# Mutating a minibinder against a cytochrome c biogenesis protein

The binder covers a patch of β-strands, methionine- and proline-rich loops, and an adjoining N-terminal helix. This surface belongs to a Burkholderiales protein containing the Ig-like domain of cytochrome c-type biogenesis protein H. The binder has 78 residues and two helices, with helix 1 lying across the strands and loops.

Target sequence: MARELQGALVEARERAGQPTQPAATEPSTGTAANGAGSSIQGRVTLADKVKALASPEDTVFVFARPMQGSKAPLAVLRKQVKDLPFDFMLDDSLAMSPAMSLSTAHEVQVGARISKSGNPMPQPGDLQGLTATVTVGAKDVRVEIGETVR

Starting binder: NEEEEEALDERLEVRSQVKGWFLWELGEEYEEMKASGEFSEEELREFLDEYERFKRDYRRFKRAFLRRRARRAARAAQ

A model of the two together, with the target as the first chain:
């Protein structure tokens, strides 16, 4: 993991010094020609009944986790409440481990959580929405944040 | 340049946060596996070894990230 950070720093220095655009600098949204099976696309909204409980600067995490087995997230991205409603894409570029990625799962739960603390782990008082089962590759997943955690 | 440095800082921060969450979930999973009685001692040991590897990697990453952030802050203060 420290090697991963060092690699990112080297890449940043190379970009600053050379304008040649490396193809490896993808917007992860560049949707590889993988077609279906390795990403999830959708939209996050905020339910009216909980809007008063959210502040514009509060953090929003969008995540996918396996329907069975481990509860560890397969992909996570971060936004803010002021960005809501927004479209999202989760893919393997967001994985923490090759063994725990969207490509290794078939069915996942997608969720979005407003964190009052900025901590991605669920805390009492956070707001969230969770989907039912989503097949990896789905493109129109709708996630509505409308429940208070615990 | 400064915009690129800020974008990198944000990506590294998000990755640090998510690594911490990932690690926490693995720790909870280990405790559930122990409590269930459904896993052999060898299976529990293999999981624990993997968990400890992630924990060491997370700590190393977080330290490196925090050092980078402190260095940037010191430069900006000049």
């Amino acid at each position: 993991m420290a090697r991963e950070l060092q690699g990112a720093l080297v890449e940043a220095r190379e970009r600053a010094g050379q304008p040649t655009q490396p193809a490896a600098t993808e917007p992860s949204t560049g949707t590889a020609a993988n077609g279906a099976g390795s990403s999830i696309q959708g939209r996050v909204t905020l339910a009216d009944k909980v809007k008063a409980l959210a502040s514009p600067e509060d953090t929003v995490f969008v995540f996918a986790r396996p329907m069975q087995g481990s509860k560890a997230p397969l992909a996570v991205l971060r936004k803010q409440v002021k960005d809501l409603p927004f479209d999202f894409m989760l893919d393997d570029s967001l994985a923490m481990s090759p063994a725990m990625s969207l490509s290794t799962a078939h069915e996942v739960q997608v969720g979005a959580r407003i964190s009052k603390s900025g901590n991605p782990m669920p805390q009492p008082g956070d707001l969230q929405g969770l989907t039912a089962t989503v097949t990896v590759g789905a493109k129109d997943v709708r996630v509505e944040i409308g429940e208070t955690v615990r | 340049n400064e915009e690129e440095e800020e974008a990198l800082d944000e990506r590294l921060e998000v990755r640090s946060q998510v690594k911490g969450w990932f690690l926490w979930e693995l720790g909870e999973e280990y405790e559930e596996m122990k409590a269930s009685g459904e896993f052999s001692e060898e299976e529990l040991r293999e999981f624990l070894d993997e968990y400890e590897r992630f924990k060491r990697d997370y700590r190393r990453f977080k330290r490196a990230f925090l050092r980078r952030r402190a260095r940037r802050a010191a430069r900006a203060a000049q």

Every structure here is a computer model, and every binding outcome is predicted from those models rather than measured. Each step mutates the running best and is compared with it. Residues belong to the binder unless identified as the target's.

## 1. F22Q/E29N

In helix 1, Phe22 rests against target Ala72, Met96 and Met100, while Glu29 hydrogen-bonds to target Ser70. In silico, the variant's affinity improves, and it becomes the running best.

Gln22 keeps those neighbors and adds a hydrogen bond to the backbone of target Pro73. Asn29 still touches target Ser70, without the hydrogen bond, and the binder moves somewhat. Satisfying a backbone group plausibly helps, although neither mutation is tested alone.

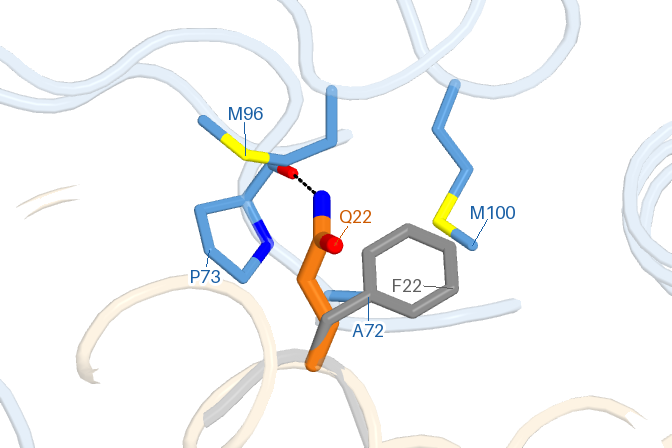
F22Q near target Ala72, Pro73, Met96 and Met100, with the old side chain gray, the new one orange and target residues blue. Here and below, any dashes link polar atoms that lie close in one sampled model; some don't hold up in repeat predictions, and the text doesn't count them.

## 2. Q22K/F54W

Gln22 holds that backbone bond, and Phe54, in helix 2, now lies against target Met100. Under Q22K/F54W, predicted affinity drops sharply.

The variant cannot be placed reliably, so its contacts are unknown. Lysine's charge or tryptophan's bulk may suit this methionine-lined area poorly.

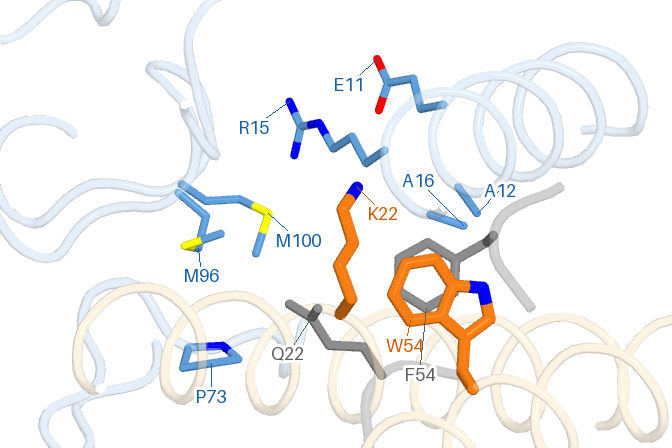
Q22K/F54W with target residues including Pro73, Met96 and Met100.

## 3. K19F

Lys19, in helix 1, leans on target Met96. With K19F, modelled binding weakens.

Phe19 finds no lasting partner, and the binder repositions. Lysine's flexible carbon chain may fit alongside the methionine more easily than a rigid ring does.

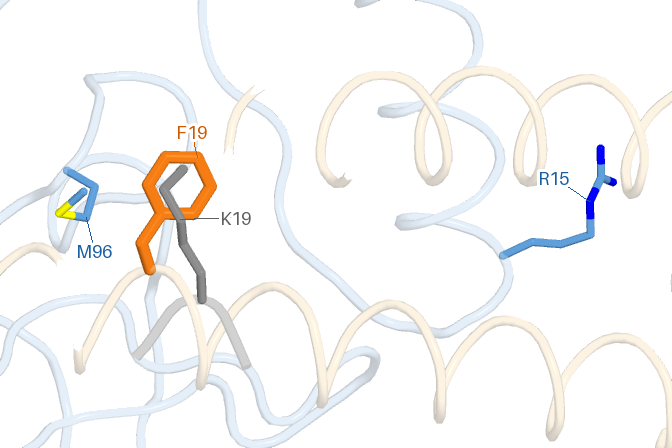
K19F with target Arg15 and Met96.

## 4. E25Q/D57E

Glu25, in helix 1, touches target Lys71 and Ala72, while Asp57, in helix 2, has no consistent partner. The computed verdict is a large loss.

No dependable binding arrangement emerges. Removing a negative charge beside the target's lysine could be responsible, but D57E cannot be excluded.

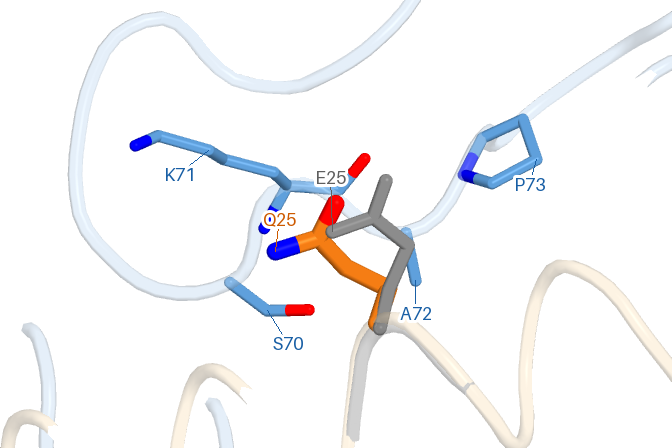
E25Q overlaid on the earlier complex, beside target Ser70, Lys71, Ala72 and Pro73.

## 5. E10H/V14T/K19F

Glu10 and Val14, in helix 1, only graze Arg78 on a target strand, and Lys19 contacts target Met96. This binder is a weaker predicted hit than the running best.

His10 and Thr14 both hydrogen-bond to target Arg78, but Phe19 hardly reaches the methionine. The new bonds may be too little to offset K19F, which is unfavorable alone.

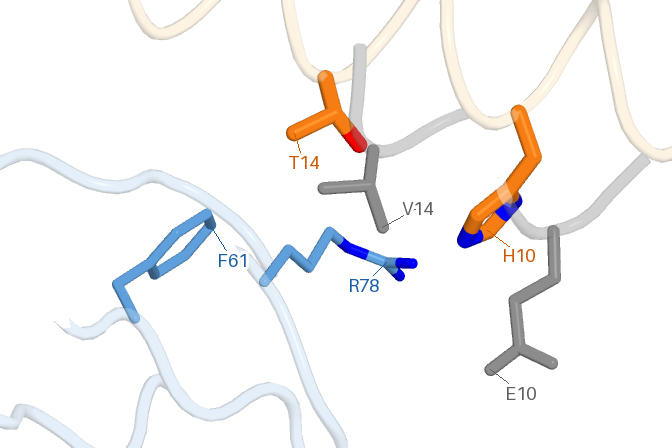
V14T and E10H near target Phe61 and Arg78.

## 6. W24H

Trp24, in helix 1, sits against Met121 in a target loop. In silico, affinity rises, and W24H is carried forward.

His24 keeps that contact as the binder adjusts its position. A smaller, more polar ring evidently suffices in the model, though the contacts do not explain the gain.

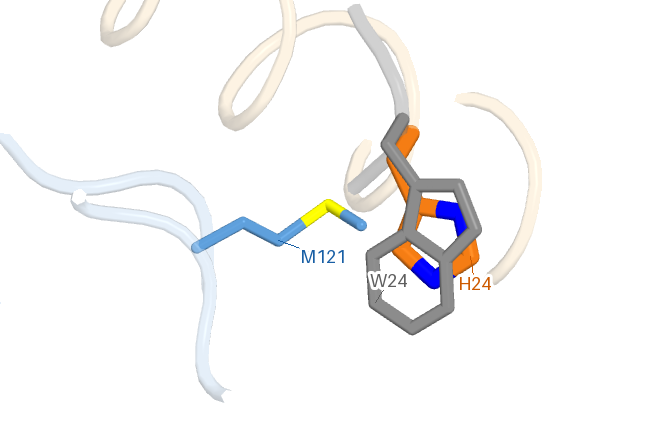
W24H beside target Met121.

## 7. E50L

Glu50, in helix 2, makes no persistent contact with the target. Under E50L, predicted affinity falls steeply.

Leu50 makes none either, yet the binder sits differently. The contacts leave this loss unexplained, a reminder that a residue without a partner can still matter.

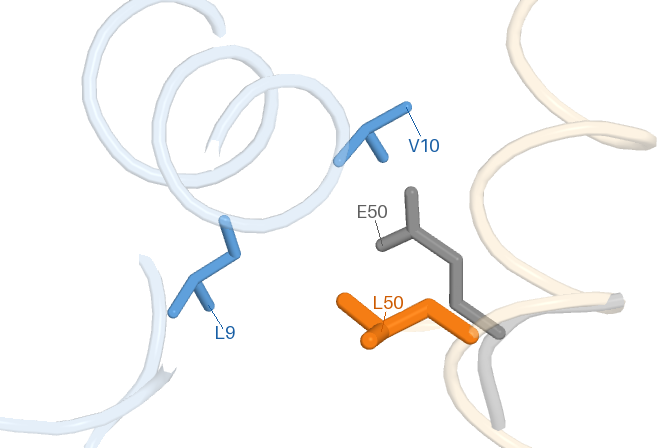
E50L with target Leu9 and Val10.

## 8. E10H/V14T/K19F

These mutations return on the His24 background. Here Glu10 forms a salt bridge with target Arg78, Val14 touches the same arginine, and Lys19 meets target Met96. With this trio, modelled binding weakens greatly.

His10 only brushes the arginine, Thr14 touches it without a hydrogen bond, and Phe19 moves to target Leu9. Trp21 also loses target Pro122. Giving up the salt bridge may explain why the cost exceeds that in step 5.

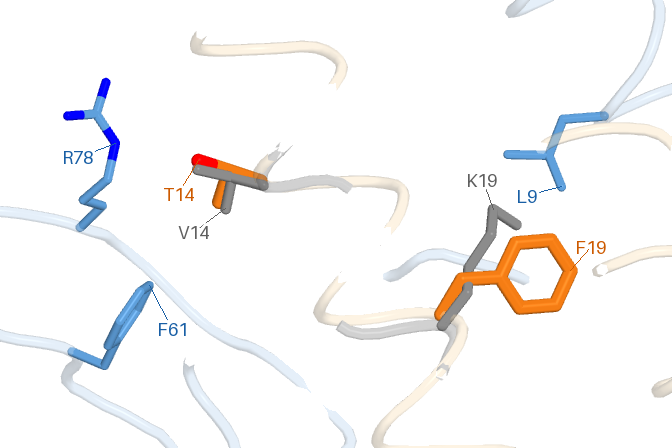
K19F and V14T with target Leu9, Phe61 and Arg78.

## 9. K19F

Lys19, still against target Met96, is now replaced alone on the His24 background. The prediction is a heavy loss.

Phe19 touches target Leu5 and Met96, but in the shifted complex Val18 loses target Pro120 and Trp21 loses target Pro122. Glu50 also approaches the like-charged target Glu11. Despite some new contacts, the ring seems to unsettle the fit elsewhere.

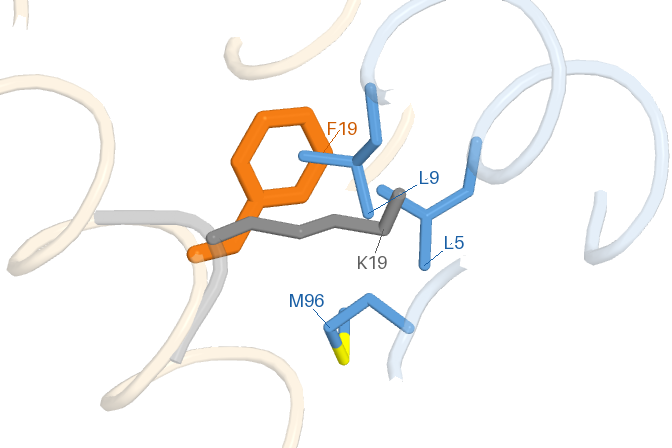
K19F among target Leu5, Leu9 and Met96.

## 10. E10W/K19R/H24E

Glu10 pairs with target Arg78, Lys19 touches target Met96, and His24 touches target Met121. The resulting binder is a much weaker hit in the prediction.

It adopts a different orientation, with Trp10 against target Phe61, Leu77 and Arg78, and Arg19 against target Met96 and Ser97. Glu24 has no stable partner. Losing both the salt bridge and the ring against the methionine probably outweighs the added contacts.

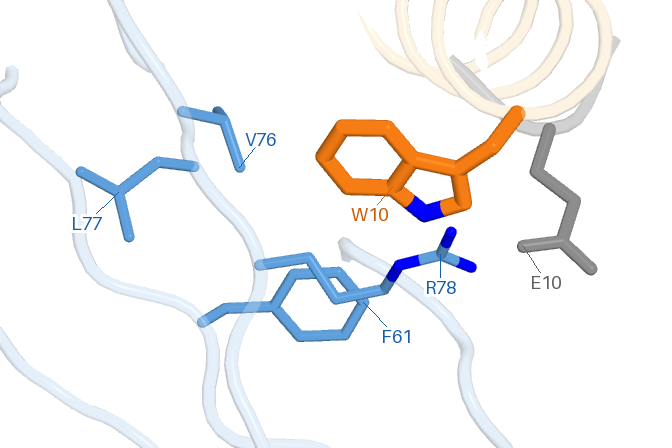
E10W near target Phe61, Val76, Leu77 and Arg78.

## 11. Q22A/L26F

Gln22 bonds to the backbone of target Pro73 and touches target Ala72, Met96 and Met100. Leu26, one turn along, also touches that last methionine. In silico, affinity declines.

Ala22 retains only target Met96, while Phe26 spreads over target Ser70, Ala72 and Met100. The ring apparently cannot make up for glutamine's reach and hydrogen bond.

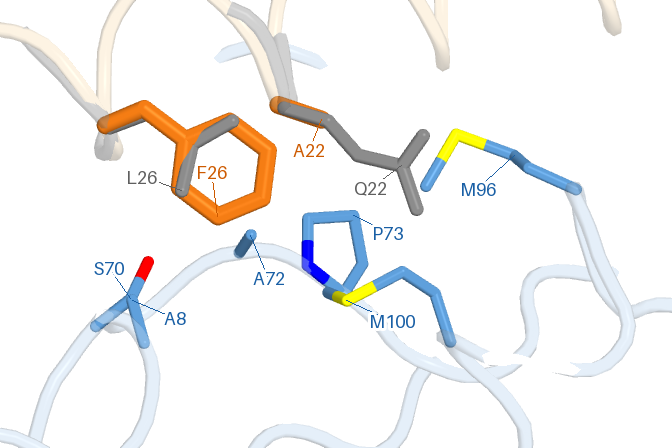
Q22A/L26F with target Ser70, Ala72, Pro73, Met96 and Met100.

## 12. V14T/F54V/R60E

Val14 touches target Arg78 and Phe54 touches target Met100, while Arg60, in helix 2, has no regular partner. Under these mutations, predicted affinity moves upward, giving a new running best.

Thr14 hydrogen-bonds to the arginine, Val54 keeps the methionine contact, and Glu60 remains unengaged. Threonine adds a hydroxyl while preserving valine's branched shape, which could suit this spot. However, V14T also appears in two unfavorable combinations and is never isolated.

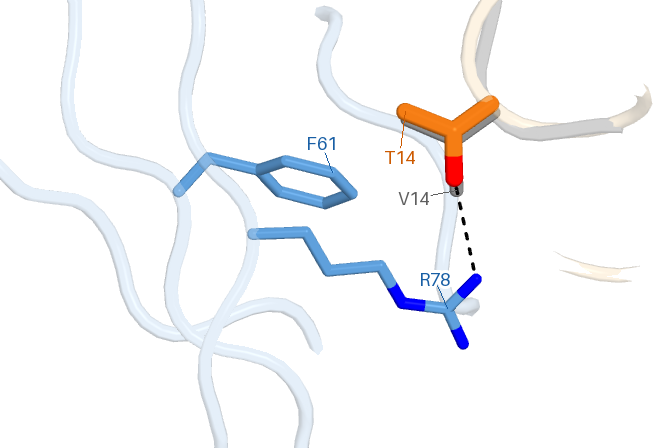
V14T near target Phe61 and Arg78.

## 13. E10H/V18A

Glu10 lies against target Arg78, and Val18, in helix 1, nestles among target Val76, Met96 and Pro120. With this pair, computed binding weakens substantially.

His10 makes only glancing contact, and Ala18 no longer reaches the proline. Reduced hydrophobic packing and the lost negative charge may both contribute.

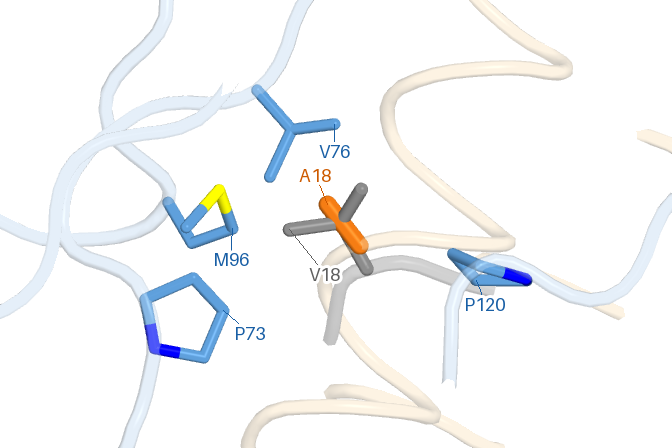
V18A among target Pro73, Val76, Met96 and Pro120.

## 14. E10H/V18A/K19F

Glu10 and Val18 start with the same partners as in step 13, and Lys19 rests on target Met96. The modelled result is a loss.

Ala18 again misses target Pro120, and Phe19 keeps the methionine. His10 now hydrogen-bonds to target Arg78, including its backbone, and Glu13 forms a salt bridge with it. These bonds may explain the milder decline than in step 13, even with K19F added.

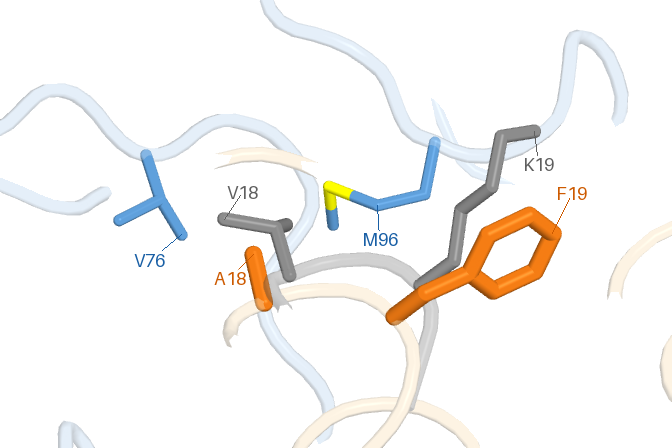
V18A and K19F beside target Val76 and Met96.

## 15. L8I/E50L/R69K

Leu8 in helix 1, and Glu50 and Arg69 in helix 2, all lack sustained target contacts. This variant is predicted to bind less well than the running best.

The replacements stay unengaged, while Leu26 takes over from Val54 against target Met100. The contacts offer no clear cause, though E50L is unfavorable alone.

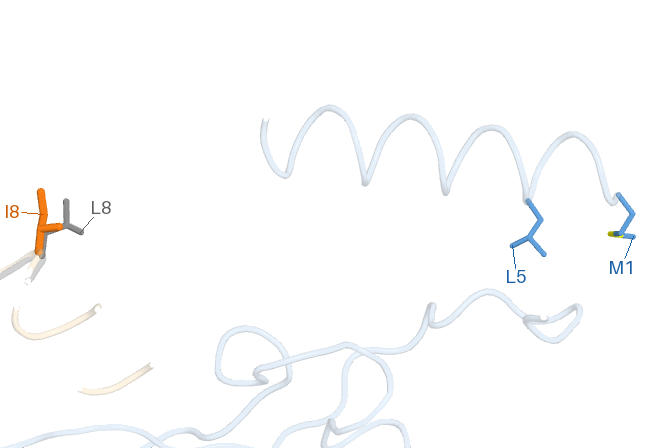
L8I with target Met1 and Leu5.

## 16. E13D/K19F/R53Q

Lys19 contacts target Met96, whereas Glu13 in helix 1 and Arg53 in helix 2 have no steady partners. In silico, affinity declines markedly.

Asp13 and Phe19 hold no contacts, and Gln53 just skims target Met1. Glu10 also leaves target Arg78, and Val54 leaves target Met100. K19F is a likely contributor, given steps 3 and 9.

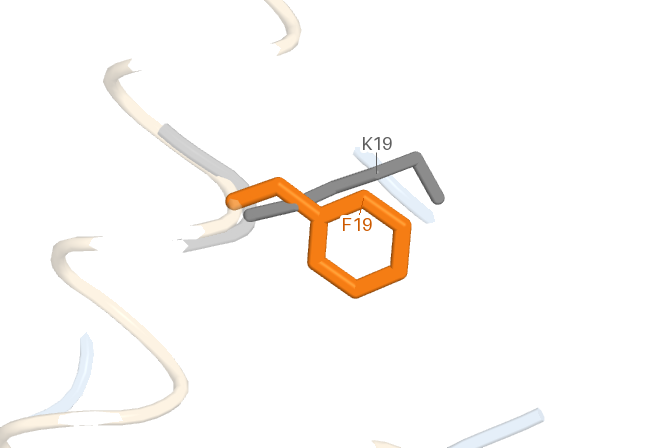
K19F, with no target residue close enough to be drawn.

## 17. R15D/R53Y/R68V

Arg15, in helix 1, lies against target Met96 and hydrogen-bonds to its backbone. In helix 2, Arg53 is unengaged and Arg68 grazes target Leu5. Under these mutations, predicted affinity moves far downward.

Asp15 touches the methionine without the bond, and Glu10 loses target Arg78. Val68 settles against target Leu5, while Tyr53 brushes target Ala16 and Gly17. Aspartate is short and cannot donate arginine's hydrogen bond, which may account for part of the loss.

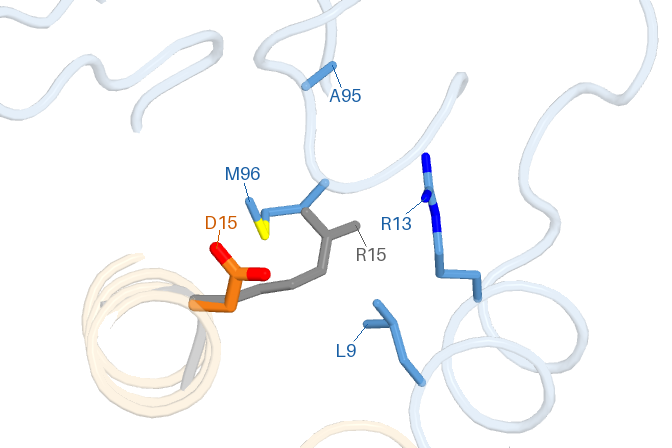
R15D with target Leu9, Arg13, Ala95 and Met96.

## The resulting design

The overall best comes from step 12 and carries V14T/F22Q/W24H/E29N/F54V/R60E. It is predicted to bind far better than the starting design, with a confidently modelled interface.

Final binder: NEEEEEALDERLETRSQVKGWQLHELGENYEEMKASGEFSEEELREFLDEYERVKRDYREFKRAFLRRRARRAARAAQ

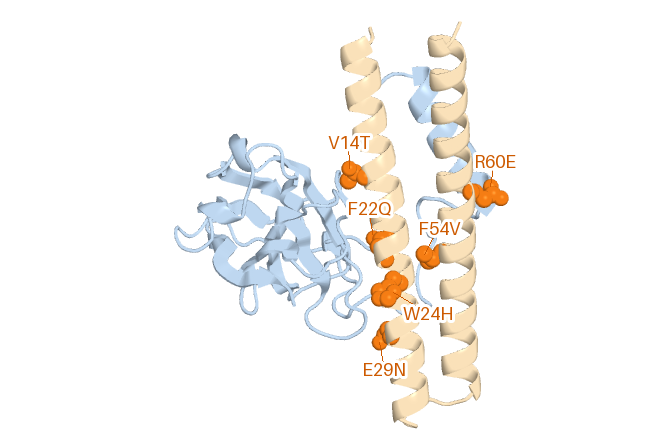
The whole final complex, with the target pale blue, the binder pale orange and side chains that differ from the start as orange spheres.

## What this target wants

The predictions favor an interface carried by helix 1, with a hydrophobic center. Val18 meets target Val76, Met96 and Pro120, while Trp21, never mutated here, meets target Phe63, Pro73 and the Pro120–Pro122 loop.

Around that center, they favor side chains that can bond to the target's backbone: Gln22 for target Pro73 and Arg15 for target Met96. Acidic Glu10 and hydroxyl-bearing Thr14 suit target Arg78, and Glu25 and Asn29 line the target's Ser70–Ala72 loop. In helix 2, a small hydrophobic Val54 suffices against target Met100. These preferences rest on combined mutations or retained contacts, so they are tentative.

Single mutations give firmer support to histidine over tryptophan at 24, lysine over phenylalanine at 19, and glutamate over leucine at 50. Less directly, the predictions discourage shrinking Val18 or replacing Glu10, Arg15, Gln22 or Glu25. They also caution against adding aromatic bulk simply to gain contacts, since a local gain can come with a poorer fit elsewhere.